# A minibinder against the helix and strands of a universal stress protein

A lone tyrosine marks the site on this target, a universal stress protein from Actinomycetes. It sits on a strand next to a proline, and alongside runs a helix whose small hydrophobic side chains are flanked by charged ones. The binder is a 73-residue minibinder.

Target sequence: MKRIVVGVDGSPEATRAAERAAELAHGLGAELHVVCAYEHLEVERLRQGSEVLVRSTEADAEEKAVGVAKELQARHQTLVLAPYAVEGKPGEVLVRVAEEHDADIIVVGNKRVQGLARVLGSIARDVASRAHCDVFVAHTHER

Starting binder sequence: SNYSESQFKDPKIPEKIKEAKALIKKKGIKDISSQTAKDLFKEAGYDLDKEGVSPDELKAIKMTLLLFVYMNQ

In silico complex, binder last:
Amino acid sequence: MKRIVVGVDGSPEATRAAERAAELAHGLGAELHVVCAYEHLEVERLRQGSEVLVRSTEADAEEKAVGVAKELQARHQTLVLAPYAVEGKPGEVLVRVAEEHDADIIVVGNKRVQGLARVLGSIARDVASRAHCDVFVAHTHER
Amino acid sequence: SNYSESQFKDPKIPEKIKEAKALIKKKGIKDISSQTAKDLFKEAGYDLDKEGVSPDELKAIKMTLLLFVYMNQ
């Protein structure tokens, strides 16, 4: 089974990259790993009446990953999806996950830099320089 | 049923995920914590603590079941 990894962060741009990754995974018969990085584990306890609500940066990242995976699954009913959260910087996480799962492709979005030219964002550049598999740069901005 | 089997070393885990999904539907479970995942697997005859499942595998089980819950809301 071929494997594709994509990073998400709750932004529309990352979600569009994940949609492009899902189209690619569908066409290849690949499974899609939907990964949200959180750089530091932080835990917060909130009082709400007689109850204590526990929140964490990990749980927030998990919600982002599974939320995107839900939307992708609705569009691609037979797609094999693996959502998860991973501690670390986004580029390092994507490469590490891809190596751990022997991924065939990492999908990253491009970032538009203000001005007349497009430049790869720091995450895309970091992944491209470190990855041992194919890197697919998805166009994520509206025309 | 739509999950990555490459995340699990024990081939019984995919079978137990199917049983856990059935229990989720039967019980009307609306959220999944790590403890919820352990309880469901134990009811399905698989003690995740006793079997020595890694923290990463437990997280993968949790996230697979959470996606199932999200899809059925």

All structures here are predicted, and the binding outcomes are computed from their interfaces rather than measured.

In the starting model, the binder's third helix lies along the target helix from Glu58 to Gln73 and reaches across to target Pro83 and Tyr84. The binder's N-terminal loop meets the strands around target Arg3 and Glu31. Each variant carries one substitution and is compared with the parent sequence, meaning the best design up to that point.

## The ends of the helical contact and the loop near Tyr84

Binder Lys62 to Asp, in the third helix, makes predicted binding far weaker. The lysine forms a salt bridge with target Glu62, which happens to share its number. With aspartate, the model cannot place the binder reliably, so there are no new contacts to read. The likely cause is that a short acidic side chain now faces another acid, turning attraction into repulsion.

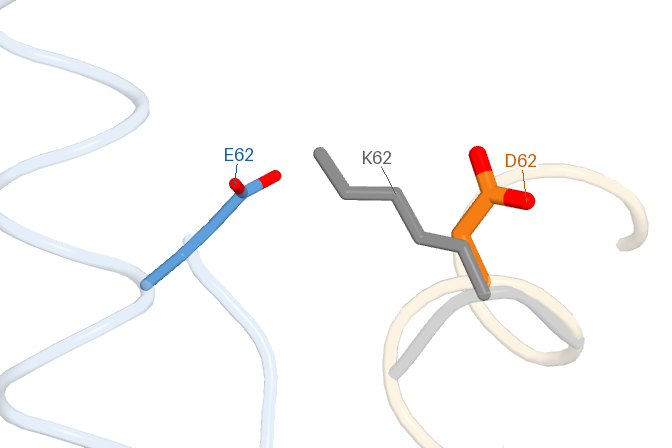
Binder Lys62 to Asp is overlaid on the parent pose, with the old side chain in gray, the new one in orange and target Glu62 in blue. Throughout, dashed lines are the polar contacts of just the one model drawn; the discussion ignores those that don't recur across predictions.

In the N-terminal loop, binder Gln7 to Met underperforms in silico. Glutamine only grazes target Ala82, Tyr84 and His101, whereas methionine settles against the rings of Tyr84 and His101. A flexible thioether often suits aromatic neighbors, so the contacts do not explain the decline. The parent sequence keeps its glutamine.

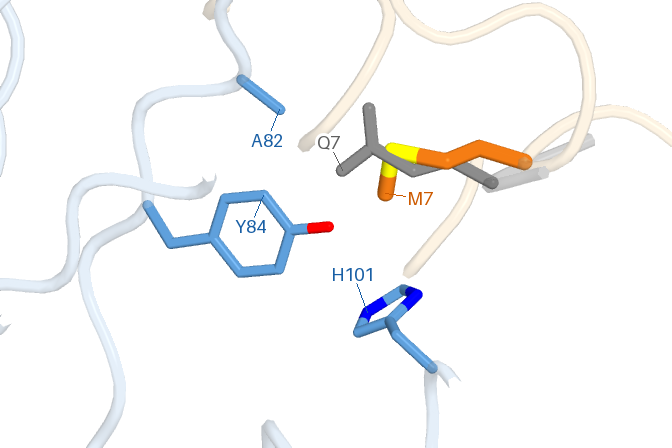
Binder Gln7 to Met is shown with target Ala82, Tyr84 and His101.

With binder Met71 to Glu, near the end of the third helix, computed binding goes down sharply. Methionine rests against target Lys70 and Gln73, and the glutamate variant has no dependable docked arrangement. Both target residues have polar tips, but their stems are hydrocarbon. Methionine probably uses that nonpolar surface, which a carboxylate would cover poorly even with a lysine close by.

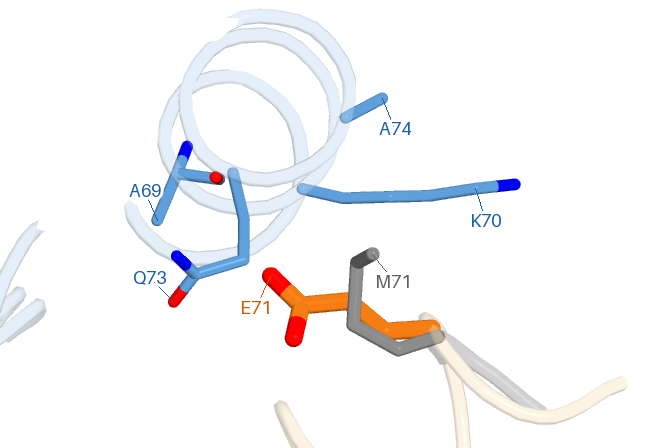
Binder Met71 to Glu is overlaid on the parent pose beside target Ala69, Lys70, Gln73 and Ala74.

## The N-terminal loop against the strands

Binder Gln7 to Phe is less likely to bind, by the model. Like methionine, the ring turns a glancing approach into packing against target Tyr84 and His101. Elsewhere in the loop, binder Asn2 loses its contact with target Gln73 and its hydrogen bond to the Gln77 backbone, and binder Ser4 lets go of target Glu31. Neither hydrophobic replacement helps, which suggests that the loop sits better with a polar side chain here.

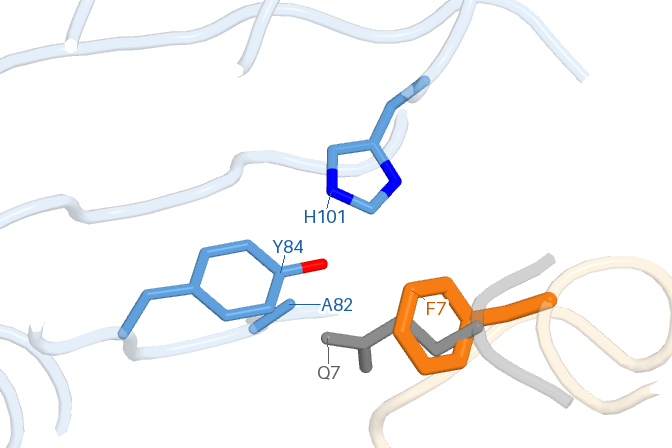
Binder Gln7 to Phe is shown with target Ala82, Tyr84 and His101.

The predicted effect of binder Ser4 to Trp is negative. Serine hydrogen-bonds to target Glu31, while tryptophan merely brushes target Leu81. Binder Tyr3 comes to lie against Glu31, but binder Asn2 loses its hold on target Gln73 and the Gln77 backbone. The indole appears too bulky to seat itself here, disturbing the loop and supplying little packing in return.

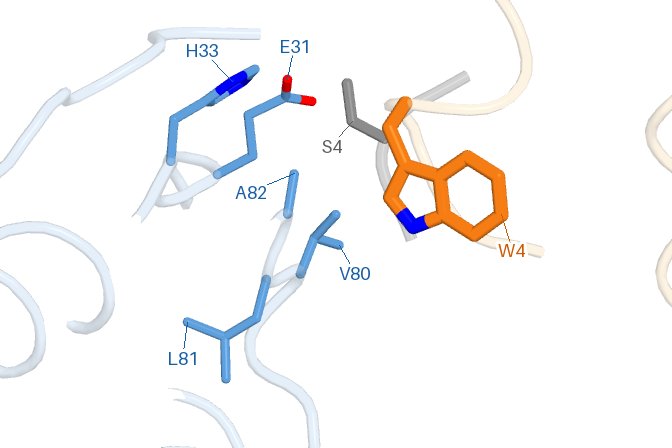
Binder Ser4 to Trp is shown with target Glu31, His33, Val80, Leu81 and Ala82.

## The middle of the helical face

Binder Leu66 to Asp underperforms badly in silico. The leucine, on the third helix, lies against target Val66 in a typical aliphatic pairing, and with aspartate the predicted complex becomes uncertain. A valine offers a carboxylate nothing to replace the water it would shed on burial, which plausibly accounts for the loss.

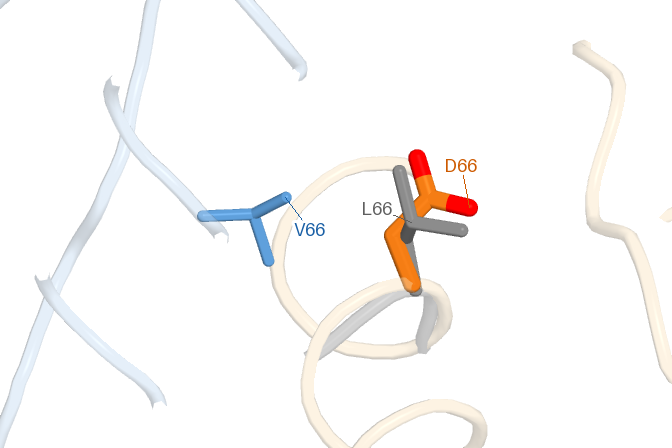
Binder Leu66 to Asp is overlaid on the parent pose next to target Val66.

## The polar side chains of the loop

When binder Asn2 changes to Val, predicted binding is much weaker. Asparagine, near the tip of the loop, touches target Gln73 and hydrogen-bonds to the backbone of target Gln77. The valine variant yields no trustworthy placement. A branched hydrophobic side chain may be a poor match for this polar edge of the site, although the contacts alone hardly explain so large a drop.

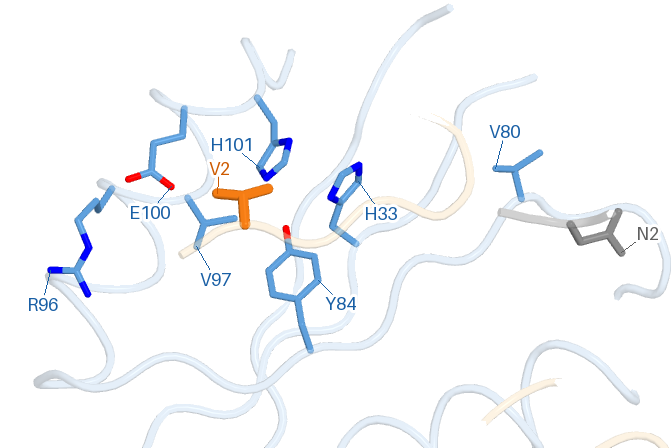
Binder Asn2 to Val is overlaid on the parent pose, with target residues including His33, Val80, Tyr84 and His101.

Binder Ser6 to Tyr has a strongly negative predicted effect. The serine hydrogen-bonds to target Arg3 and Glu31 on the strands, and with tyrosine the model no longer settles on a binding mode. Both side chains carry a hydroxyl, but tyrosine holds it much farther from the backbone. Its ring presumably crowds a place where the loop needs to approach closely. The starting design is still the parent sequence.

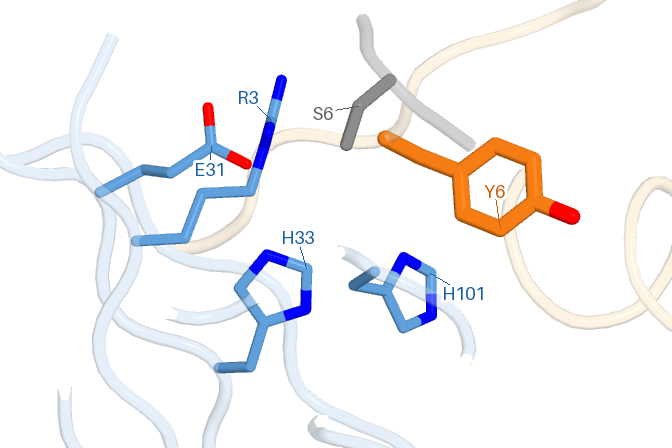
Binder Ser6 to Tyr is overlaid on the parent pose among target Arg3, Glu31, His33 and His101.

## The flanks of the third helix

Binder Thr64 to Gln outperforms the parent sequence in silico. Threonine makes no consistent contact with the target, whereas glutamine hydrogen-bonds to the backbone of target Leu81. Its longer side chain seems to carry an amide across to a strand that threonine cannot reach. In the loop, binder Ser6 gains a hydrogen bond to target His101, and binder Asn2 slips off target Gln73. This variant becomes the parent sequence.

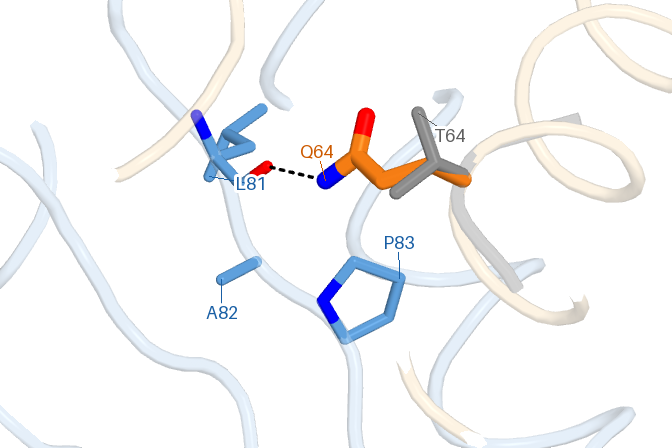
Binder Thr64 to Gln is shown with target Leu81, Ala82 and Pro83.

Changing binder Tyr70 to Lys leaves the design far less likely to bind, by the model. Tyrosine covers target Val66, Gly67 and Lys70, and the lysine variant cannot be docked with any certainty. Glycine leaves a shallow spot on a helix that a flat ring can cover well. Lysine probably lacks the breadth to do so, and it also brings a positive charge close to target Lys70.

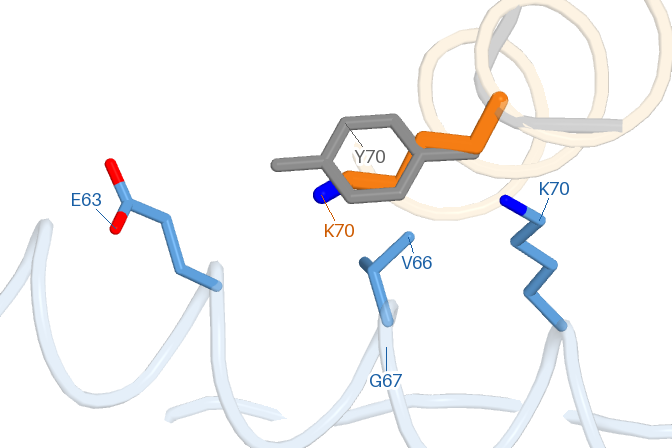
Binder Tyr70 to Lys is overlaid on the parent pose with target Glu63, Val66, Gly67 and Lys70.

## The target surface from Val80 to Tyr84

With binder Ser4 to Pro, computed binding goes up. The hydrogen bond to target Glu31 gives way to a ring nestled against target Glu31, His33, Val80, Leu81 and Ala82. Binder Asn2 now pairs backbone to backbone with target Leu81 and binder Met63 picks up contact with target Tyr84, while binder Ser6 loses its hydrogen bond to target His101. Proline apparently fits where tryptophan does not, and its restricted backbone may also steady the loop. Pro4 joins Gln64 in the parent sequence.

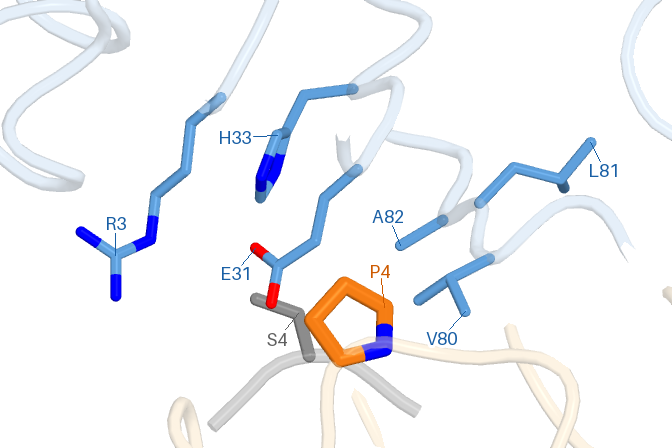
Binder Ser4 to Pro is shown with target Arg3, Glu31, His33, Val80, Leu81 and Ala82.

Binder Met63 to His, in the third helix, sends computed binding steeply down. Methionine spans the target's helix and strand, touching Glu62 and Val66 on one side and Pro83 and Tyr84 on the other. No reliable complex emerges with histidine. A rigid, polar imidazole is probably unable to follow this groove as a flexible, nonpolar chain does.

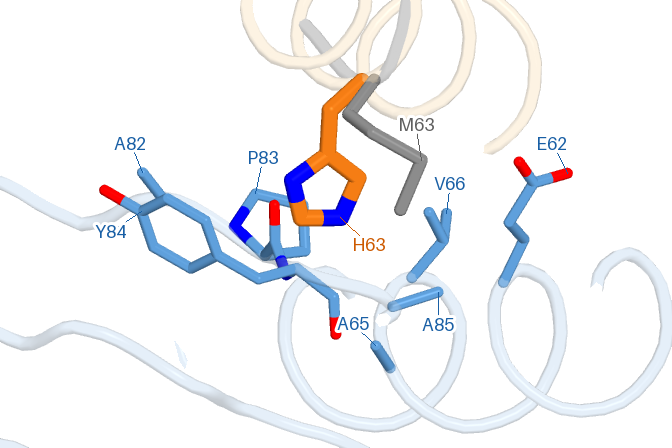
Binder Met63 to His is overlaid on the parent pose, with target residues including Glu62, Val66, Pro83 and Tyr84.

For binder Asn2 to Glu, predicted binding is stronger. Asparagine's hydrogen bonds to the backbone of target Gln77 and Leu81 disappear, and glutamate only skims target Val80. The loop's contacts shift along the chain: the backbone of binder Glu5 bonds to target Glu31, and binder Ser6 leans on target Arg3 and also bonds to Glu31. Binder Pro4 meanwhile gives up target Glu31, His33 and Leu81.

The gain may therefore come from a reseated loop, since glutamate itself contributes so little contact. Taken with the valine result, this suggests that polarity at position 2 matters more than any particular bond. Glu2 is carried forward with Pro4 and Gln64.

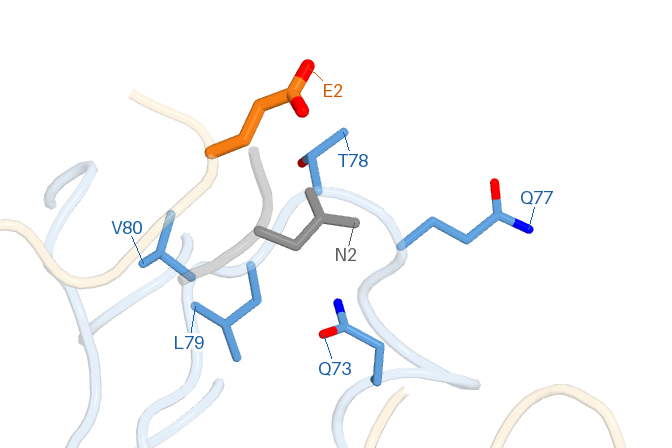
Binder Asn2 to Glu is shown with target Gln73, Gln77, Thr78, Leu79 and Val80.

## The third helix opposite target Leu81 and Glu62

Binder Gln64 to Asn underperforms in silico by a wide margin. Asparagine keeps the amide but is one methylene shorter, and the hydrogen bond to the target Leu81 backbone vanishes with no lasting contact in its place. Binder Gln7 gains a hydrogen bond to target Tyr84 and binder Met63 meets target Val66. However, binder Glu5 and Ser6 release target Glu31, and Ser6 also leaves target Arg3. The amide seems useful only if it can reach the strand.

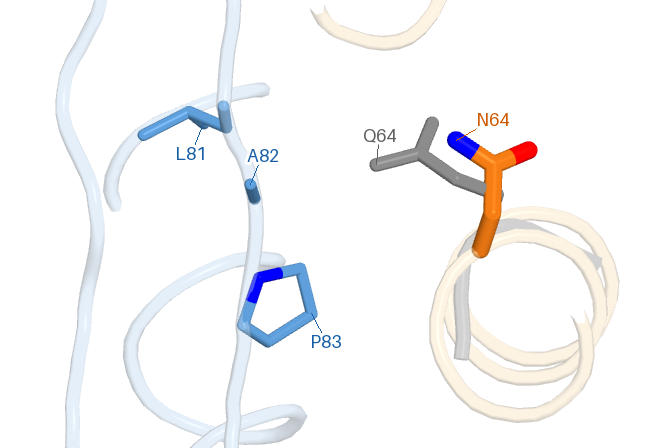
Binder Gln64 to Asn is shown with target Leu81, Ala82 and Pro83.

The variant with binder Lys62 to Leu is much less likely to bind, by the model. Leucine cannot form the salt bridge to target Glu62, and the binder's position becomes poorly defined. Unlike aspartate, leucine is uncharged and favors helices, so repulsion alone cannot explain both results. The common factor appears to be the loss of a long, positively charged partner for the glutamate.

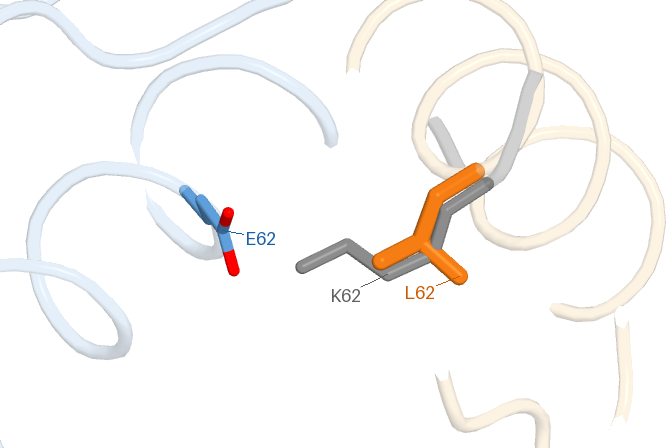
Binder Lys62 to Leu is overlaid on the parent pose opposite target Glu62.

For binder Gln64 to Leu, the predicted effect is large and negative. In place of glutamine's hydrogen bond to the strand, leucine makes only faint contact with target Leu81, Ala82 and Pro83. Again binder Gln7 bonds to target Tyr84 and binder Met63 meets target Val66, while binder Ser6 loses its hydrogen bond to target His33 and both its packing and its backbone bond with target His101. Alongside threonine and asparagine, this result implies that the position needs both length and a polar tip. Gln64 stays.

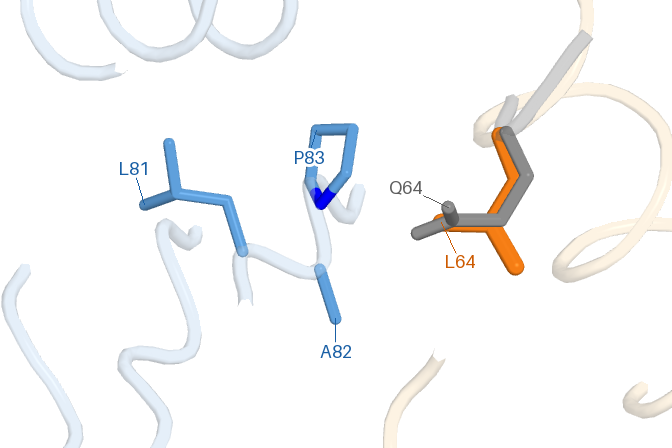
Binder Gln64 to Leu is shown with target Leu81, Ala82 and Pro83.

## The whole interface

The best design of the series carries Asn2 to Glu, Ser4 to Pro and Thr64 to Gln, and its predicted binding is far stronger than that of the starting design. The model is confident about its interface.

Final binder sequence: SEYPESQFKDPKIPEKIKEAKALIKKKGIKDISSQTAKDLFKEAGYDLDKEGVSPDELKAIKMQLLLFVYMNQ

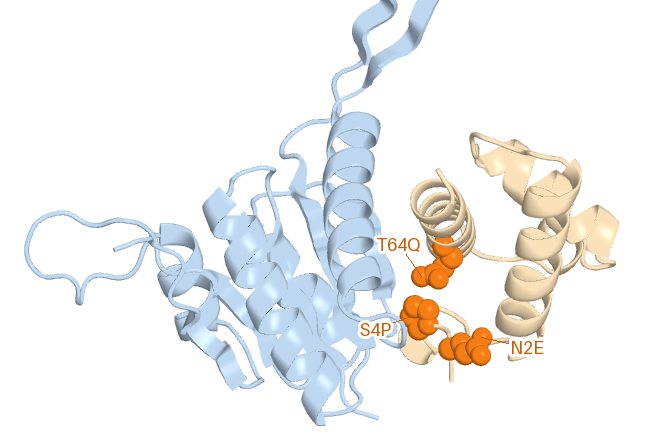
The final complex is shown with the target in pale blue, the binder in pale orange and the side chains that differ from the start as orange spheres.

Against this target, the predictions favor a binder helix with a broad nonpolar face. Binder Met63 fills the groove beside target Pro83 and Tyr84, binder Leu66 covers target Val66, binder Tyr70 lies over target Gly67, and binder Met71 rests along target Lys70, Gln73 and Ala74. The polar or charged replacement tried at each of these binder positions greatly weakens predicted binding. Binder Leu67 shares this face but is untested.

Around that face, the predictions favor long polar side chains: a lysine at binder position 62 to pair with target Glu62, and a glutamine at position 64 to reach the target Leu81 backbone. Binder Lys59 forms a further, untested salt bridge with target Glu58.

In the binder's loop, they favor glutamate at position 2, a compact proline at 4, glutamine at 7, and a small serine at 6 that can hydrogen-bond to target Glu31, His33 and His101. By the model, the things to avoid are bulky aromatics at positions 4 and 6, hydrophobic replacements at 2 and 7, a shorter or nonpolar side chain at 64, loss of the positive charge at 62, and charge within the nonpolar face of the helix.